# Side-chain substitutions in a minibinder against a Thalassobacillus NUDIX hydrolase

The target was a NUDIX hydrolase from Thalassobacillus.

Target sequence: MNLDAIMTKMKNHTPSILGKQRLKPFSILLPLIEKDGELHLLFEVRSHNIRQPGEVCFPGGKKDAEDKHDKDTAVRESMEELGVDDQDIEQVFPLGQLIGSMDMRVNTYVGFINRPLNAIVPNPDEVGEVFTVPLSFFLNHEPEVHYVTLEVKPADDFPYELIPNGRNYNWRPRQMEEYFYIYGEKVIWGLTARVLYHFIDILREETG

Starting binder sequence: MTLTDSYKNARGNDRSVRVDGLDRSDVERLSSVRATLSDDRTVKATVLTATNKGFFVFFKDPDGLYEIKLFRFER

Predicted structure:
């Protein structure tokens, strides 16, 4: 391959996040819902019948073959898990992508469920319960911040002879913040709290 | 028309928000409204969403607390 062929490929290339194609695509919906004249976020508590039982999460899941776009995944999973129709889910806007959770790429959306809370019918195979929190609670309360240390453990057959300083290479540990929102007996943390933190941060931004 | 909501904020203080001069037909097109707070300031309050029942307004009250209030279309 000569220089002209290389430069032609680069001219036609659309930049993206390197390695994005290898990440497993997930989508979630942050569902806004009206309760008692207030705007709430709706959360699920995962069923005991599925992976990570009892954890607080937003509706969502893996992209399916029938989904044309990542947004369709968020809507479809919300319909299945909450027992609502696609007509009930309105004003669905992208929030952003969460990248860095191992091998996952999480596309996040915010939308409004135009259905009374008492008409939400969670799928008991996936959802143990649902609950809501006033959006104003998150706007007016900071999460607790705690830290997890991430350390590098090279594989047993890692080729130390190929890198400077070999086995003495300085694998700098990293700290990762974990946010905790506490509402009554409910604890929202991990991925769910991280997405929520950024959503609230965006809402607080003054424009204009 | 004039829409007012009187409420107790998270610090326990009585507060109000008033939105004046809206035509009902225009609200669904707006991204913000002018709102008068209980301390008589006029602020640019964000319209978060409009439903078939009304619209939610987001603003910061005189105590610096973020508030979301529902104003209904039908009365």
């Amino acid at each position: 391959m000569n220089l002209d062929a290389i430069m032609t490929k680069m001219k036609n290339h659309t930049p993206s996040i390197l390695g994005k194609q290898r990440l497993k695509p997930f989508s979630i919906l942050l569902p806004l819902i009206e309760k008692d004249g207030e705007l709430h976020l709706l959360f699920e508590v995962r069923s005991h019948n599925i992976r990570q039982p009892g954890e607080v999460c937003f509706p969502g899941g893996k992209k399916d073959a029938e989904d044309k776009h990542d947004k369709d995944t968020a809507v479809r999973e919300s319909m299945e898990e909450l027992g609502v129709d696609d007509q009930d889910i309105e004003q669905v806007f992208p929030l952003g992508q969460l990248i860095g959770s191992m091998d996952m790429r999480v596309n996040t959306y915010v939308g409004f469920i135009n259905r009374p809370l008492n008409a939400i019918v969670p799928n008991p195979d996936e959802v143990g319960e649902v609950f809501t929190v006033p959006l104003s609670f998150f706007l007016n309360h900071e999460p607790e911040v705690h830290y997890v240390t991430l350390e590098v453990k090279p594989a047993d057959d890692f080729p130390y002879e190929l890198i400077p300083n070999g086995r003495n290479y300085n694998w700098r540990p990293r700290q990762m913040e974990e946010y905790f929102y506490i509402y009554g007996e409910k604890v929202i943390w991990g991925l769910t709290a991280r997405v929520l933190y950024h959503f609230i941060d965006i809402l607080r931004e003054e424009t204009g | 028309m004039t829409l007012t909501d009187s409420y107790k904020n998270a610090r326990g203080n009585d507060r109000s928000v008033r939105v004046d001069g809206l035509d009902r037909s225009d609200v669904e097109r707006l991204s913000s409204v002018r709102a008068t707070l209980s301390d008589d300031r006029t602020v640019k309050a964000t319209v978060l969403t409009a439903t078939n029942k009304g619209f939610f307004v987001f603003f910061k009250d005189p105590d610096g607390l973020y508030e979301i209030k529902l104003f209904r279309f039908e009365r």

All structures and outcomes described here reflect how a computational prediction saw the interface, and none was measured in a laboratory.

## The binder face opposite target L39 and L139

Bearing the I68A mutation, the binder was predicted to bind the target less strongly than the starting design. I68, on the binder's strand 6, had packed against target L39, L135 and L139, whereas the alanine variant could not be placed reliably on the target. A methyl group is probably too short to fill the space among these leucines.

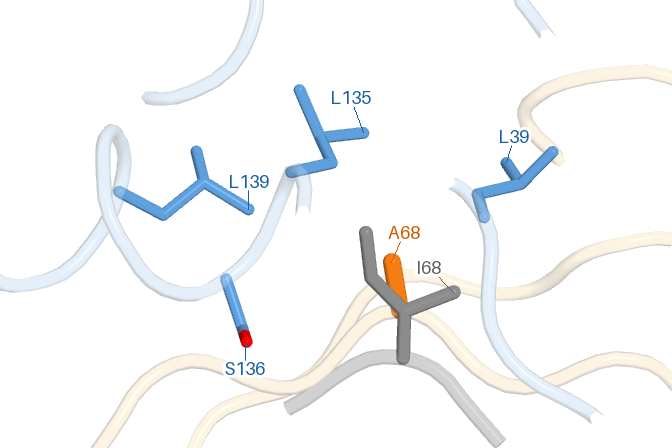
The I68A mutation beside target L39, L135, S136 and L139, with the old side chain in gray, the new one in orange and target residues in blue. Dashes in these pictures mark polar contacts in a single prediction; the text counts only contacts that most of the models share.

F58Y also weakened predicted binding. F58, on the binder's strand 5, had rested against target L139, and with tyrosine the docking became uncertain. The added hydroxyl lengthens the side chain and needs a hydrogen-bonding partner, which may make it a poor match for a leucine surface.

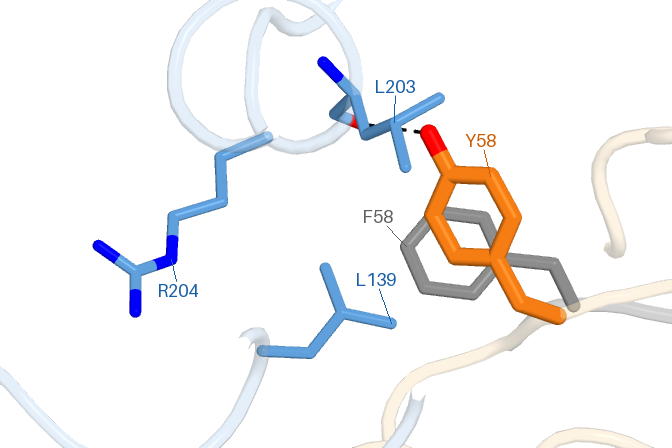
The F58Y mutation near target L139, L203 and R204.

After F56Q, the computed affinity was lower. The ring of F56, also on strand 5, had lain against target E34, E38 and L39, but no dependable arrangement emerged for the variant. A flexible, polar glutamine presumably could not replace that broad nonpolar face. The starting design remained the running best.

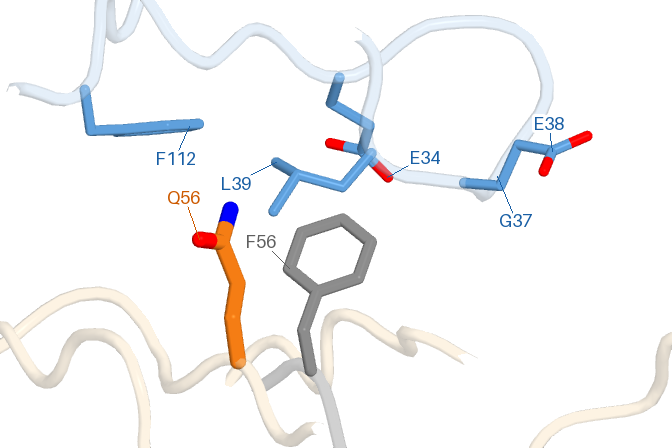
The F56Q mutation with target E34, G37, E38, L39 and F112.

The effect of F58L on predicted binding was strongly favorable. Where phenylalanine had met target L139, leucine packed against L203 in another target helix. Binder F56 gained a contact with target G37, while binder T49 lost its hydrogen bond to target Q91. Taken with the tyrosine result, this suggested that a compact aliphatic side chain seats better between the target's leucines than a ring does. The F58L variant became the running best.

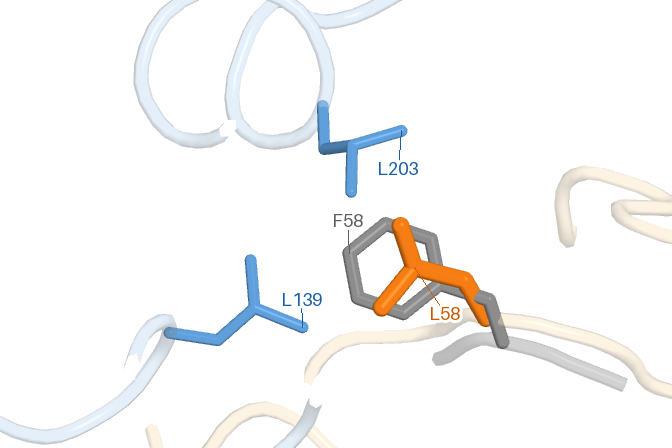
The F58L mutation beside target L139 and L203.

## The target segment from E34 to L39

With F56I added to the running best, the binder's modelled hold was much looser. F56 had covered target E34, G37, E38 and L39, whereas the isoleucine variant found no well-defined position. Isoleucine is hydrophobic too, so the loss pointed to a requirement for shape or size.

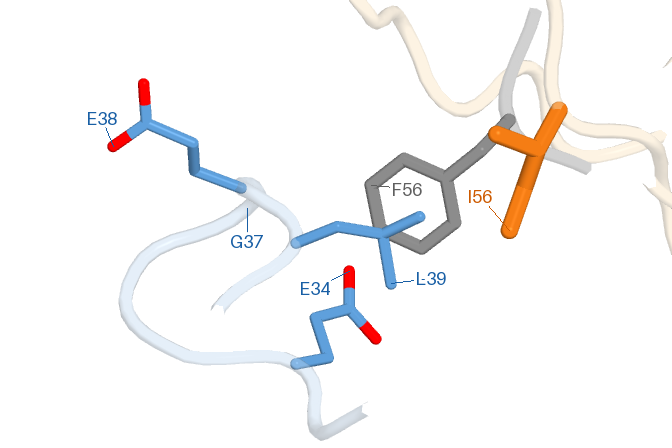
The F56I mutation against target E34, G37, E38 and L39.

Bearing F56R, the binder was expected to bind far less strongly. In place of the ring's packing, arginine formed a salt bridge with target E34 and a hydrogen bond to the backbone of G37, and it still touched L39. Elsewhere, binder T49 lost its packing on target F112, binder A50 its backbone hydrogen bond to target Q91, and binder Y66 its packing on target N140. The new polar bonds apparently could not make up for the missing ring and these more distant losses.

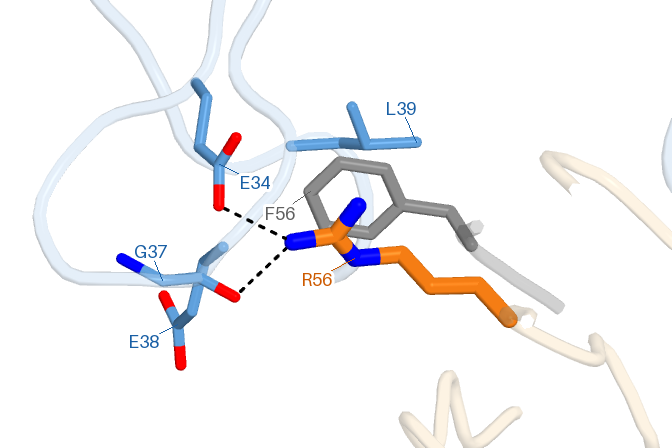
The F56R mutation against target E34, G37, E38 and L39.

F56L greatly weakened predicted binding. The ring's contacts along the same target segment gave way to an unresolved binding mode. Leucine had suited position 58, but here it probably lacked the flat area needed to lie along the target. The F58L variant remained the running best.

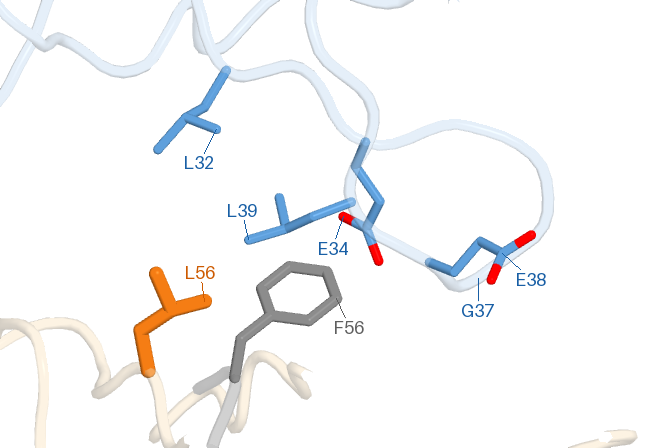
The F56L mutation with target L32, E34, G37, E38 and L39.

## Binder strand 4 and the neighboring strands

After K44H, the computed affinity was about the same. K44, on the binder's strand 4, had only grazed T207 and G208 at the end of the target chain, and histidine likewise only brushed T207. With so little contact in this design, the exchange probably had little to alter, and it was not retained.

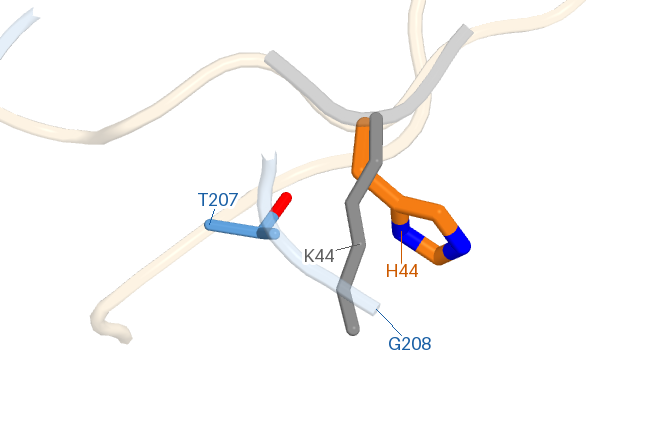
The K44H mutation near target T207 and G208.

The effect of T49V on modelled binding was favorable. Binder T49, further along strand 4, had packed on target F112, and valine kept that contact while adding L39. Valine has nearly the shape of threonine, with a methyl in place of the hydroxyl. Since that position's hydrogen bond to target Q91 had already disappeared with F58L, a fully nonpolar group probably gained packing at little cost. T49V joined F58L in the running best.

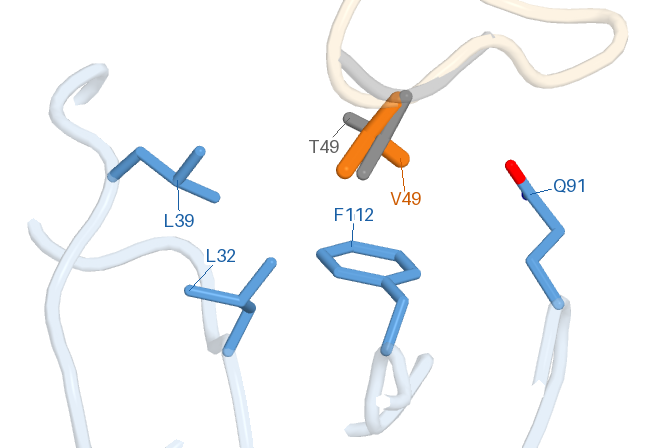
The T49V mutation among target L32, L39, Q91 and F112.

When the new valine was replaced in V49H, the predicted hold was looser. Histidine hydrogen-bonded to target Q91 and packed on Q91 and F112, but it gave up valine's contact with L39. Nonpolar packing toward L39 thus seemed worth more than a polar link to Q91, and valine was kept.

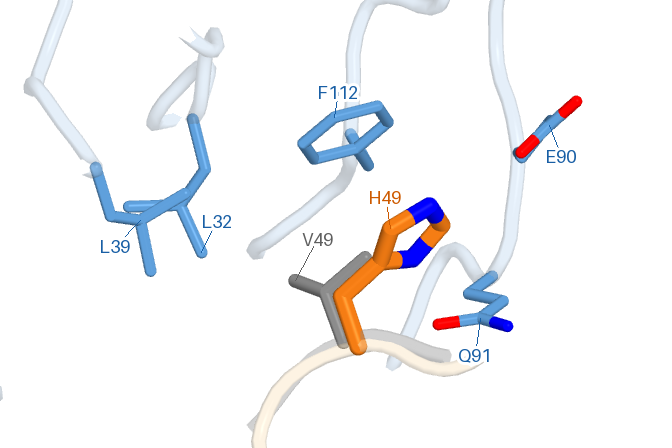
The V49H mutation among target L32, L39, E90, Q91 and F112.

Bearing F56S, the binder was predicted to bind much less strongly. Phenylalanine had packed on target E34, E38 and L39 in the running best, while serine reached only L39. So small a side chain probably left most of the segment uncovered.

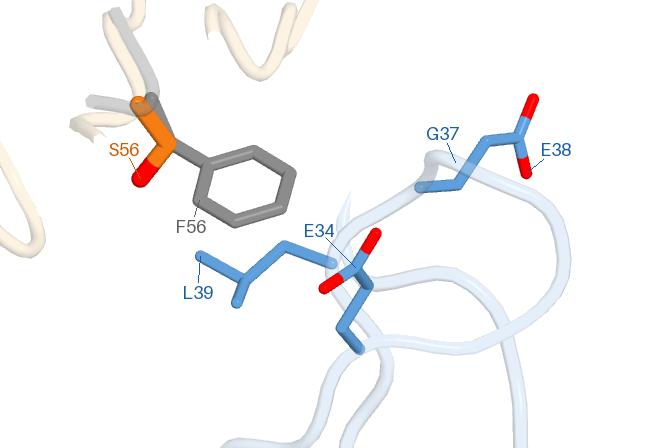
The F56S mutation against target E34, G37, E38 and L39.

R72K left predicted binding essentially unchanged. R72, on the binder's strand 6, had formed a salt bridge with target E34, whereas lysine made no persistent contact with the target. Binder L70 also lost its packing on target G37, but binder K44 gained packing, a salt bridge and a hydrogen bond with target E206. These changes may have offset one another, and the mutation was not carried forward.

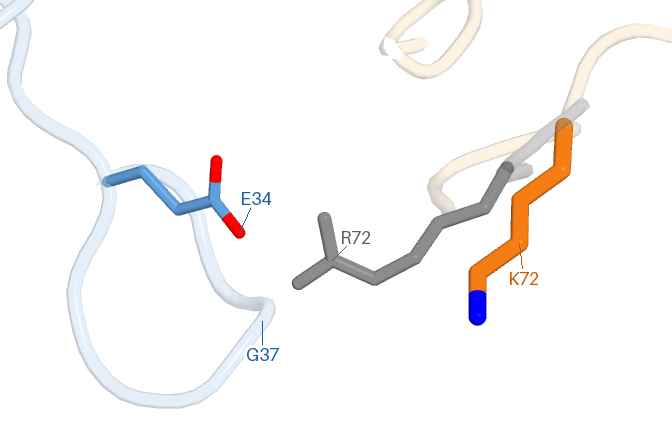
The R72K mutation near target E34 and G37.

After F56M, the computed affinity was far lower. The ring's packing on target E34, E38 and L39 was replaced by an unsettled placement of the binder. Even a long, adaptable hydrophobic chain failed to substitute, which supported the inference that this site favors a rigid, flat ring. The running best still carried only F58L and T49V.

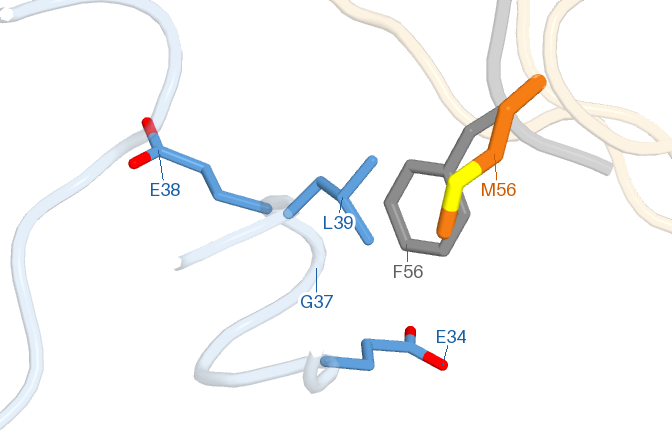
The F56M mutation against target E34, G37, E38 and L39.

## The margins of the interface

The effect of L65E on predicted binding was favorable. Leucine and glutamate at this position on the binder's strand 6 both made only glancing contact with target N140, so the local contacts did not explain the gain. Elsewhere, binder V27 came to pack on target Q91, and binder L30 on target F93 and L203. The contact of binder L70 with target G37 and the salt bridge from binder R72 to target E34 were lost. A small shift in how the binder sat may have been responsible. L65E was added to the running best.

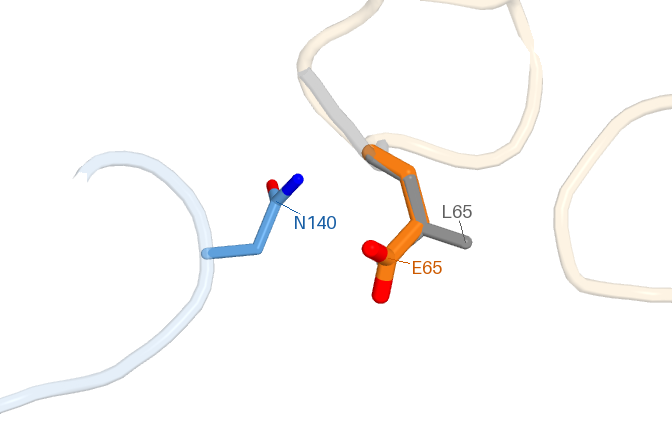
The L65E mutation beside target N140.

With F59Y, the modelled hold on the target was looser. Both rings, on the binder's strand 5, lay at the limit of contact with target T207, and the only loss was the packing of binder V43 on target G208. The contacts gave little explanation, although the hydroxyl may have disturbed the binder's own packing. Phenylalanine was retained.

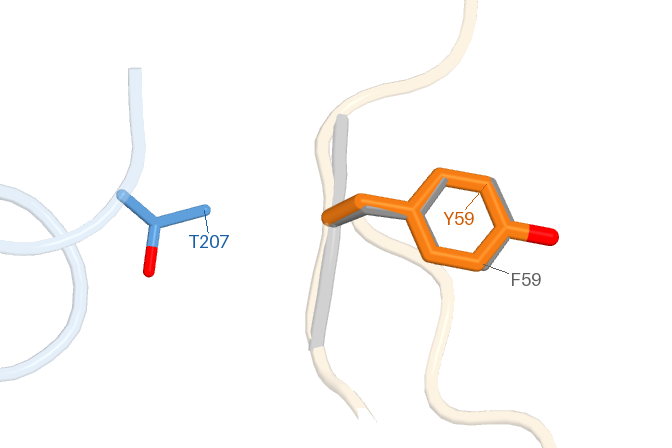
The F59Y mutation near target T207.

Bearing E28W, the binder was predicted to bind with roughly unchanged strength. E28, in a binder loop, had scarcely reached target V92 and F93, whereas tryptophan packed against L32, F93, V110, F199 and L203. However, binder L30 left target F93 and L203 for E206, binder S31 gained a hydrogen bond to the backbone of E206, and binder K44 lost its packing there. Tryptophan seemed largely to take over a hydrophobic patch that L30 had already been using, and the running best stayed as it was.

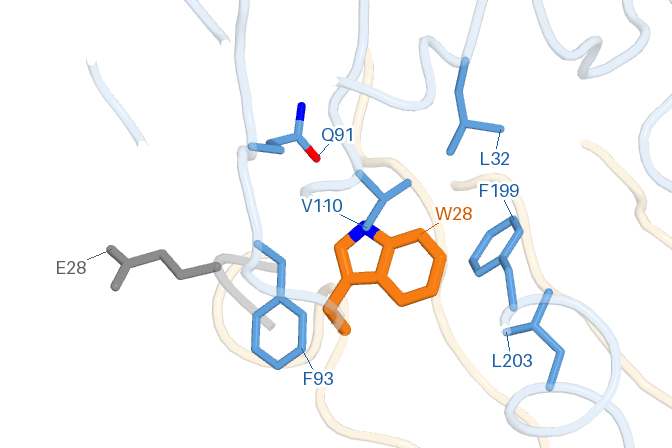
The E28W mutation with target L32, Q91, F93, V110, F199 and L203, shown with the old binder superimposed on the new pose.

K44I weakened predicted binding. In the running best, binder K44 now packed on target E206, formed a salt bridge with it and shared a backbone hydrogen bond with G208. Isoleucine only packed on T207. Binder V27 and L30 lost their contacts with target Q91, F93 and L203, while the binder's L70 and R72 regained theirs with target G37 and E34. Lysine probably mattered once it engaged E206, which would explain why histidine had been tolerated in an earlier design where this position hardly met the target. The mutation was not kept.

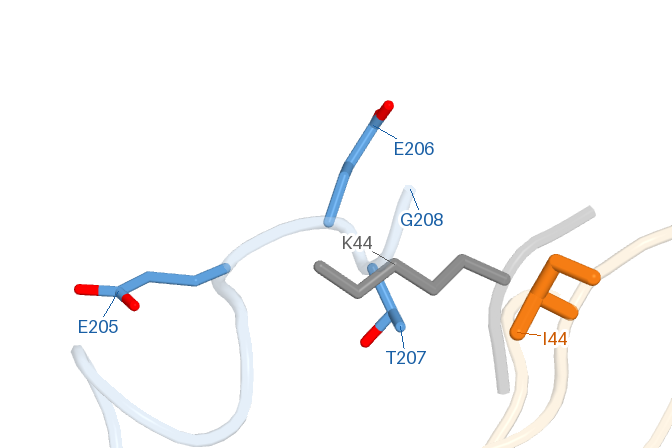
The K44I mutation beside target E205, E206, T207 and G208.

## What the target wants from a binder

The best design overall combined F58L, T49V and L65E. Its interface was modelled with confidence, and it was predicted to bind far more strongly than the starting design.

Final binder sequence: MTLTDSYKNARGNDRSVRVDGLDRSDVERLSSVRATLSDDRTVKATVLVATNKGFFVLFKDPDGEYEIKLFRFER

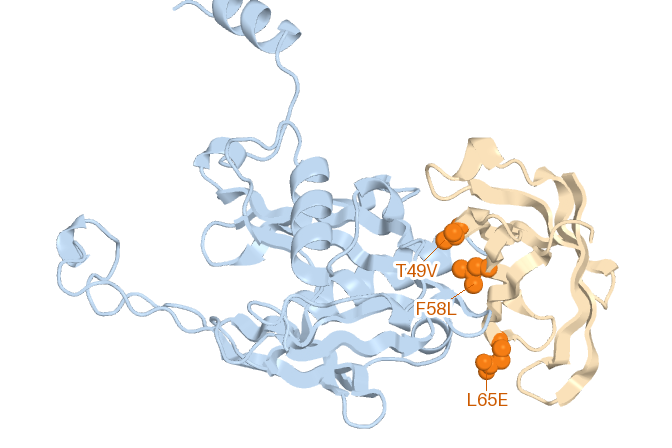
The final complex, with the target in pale blue, the binder in pale orange and the side chains that differ from the start as orange spheres.

The predictions favored a hydrophobic center with closely matched shapes. Binder position 56 needed phenylalanine over the target segment from E34 to L39, and every aliphatic, polar or charged replacement tried was worse, although other aromatic residues were untested. Position 58 preferred leucine to either ring against target L139 and L203. Position 49 preferred valine against target L32, L39 and F112, and position 68 needed more bulk than alanine to reach target L39, L135 and L139.

Around this center, the predictions favored lysine at binder position 44 opposite target E206, glutamate over leucine at the lightly engaged position 65, and phenylalanine over tyrosine at 59. The final model also included binder L30 against target F93 and L203, binder Y66 against target L139, N140, R204 and T207, and a backbone hydrogen bond from binder A50 to target Q91, though these binder positions were never varied. The salt bridge from binder R72 to target E34 appeared dispensable.

The predictions argued against putting polar groups into the hydrophobic center, even when they formed a new hydrogen bond or salt bridge. They also gave no reward for a large hydrophobic residue at the margin whose contacts came at a neighbor's expense.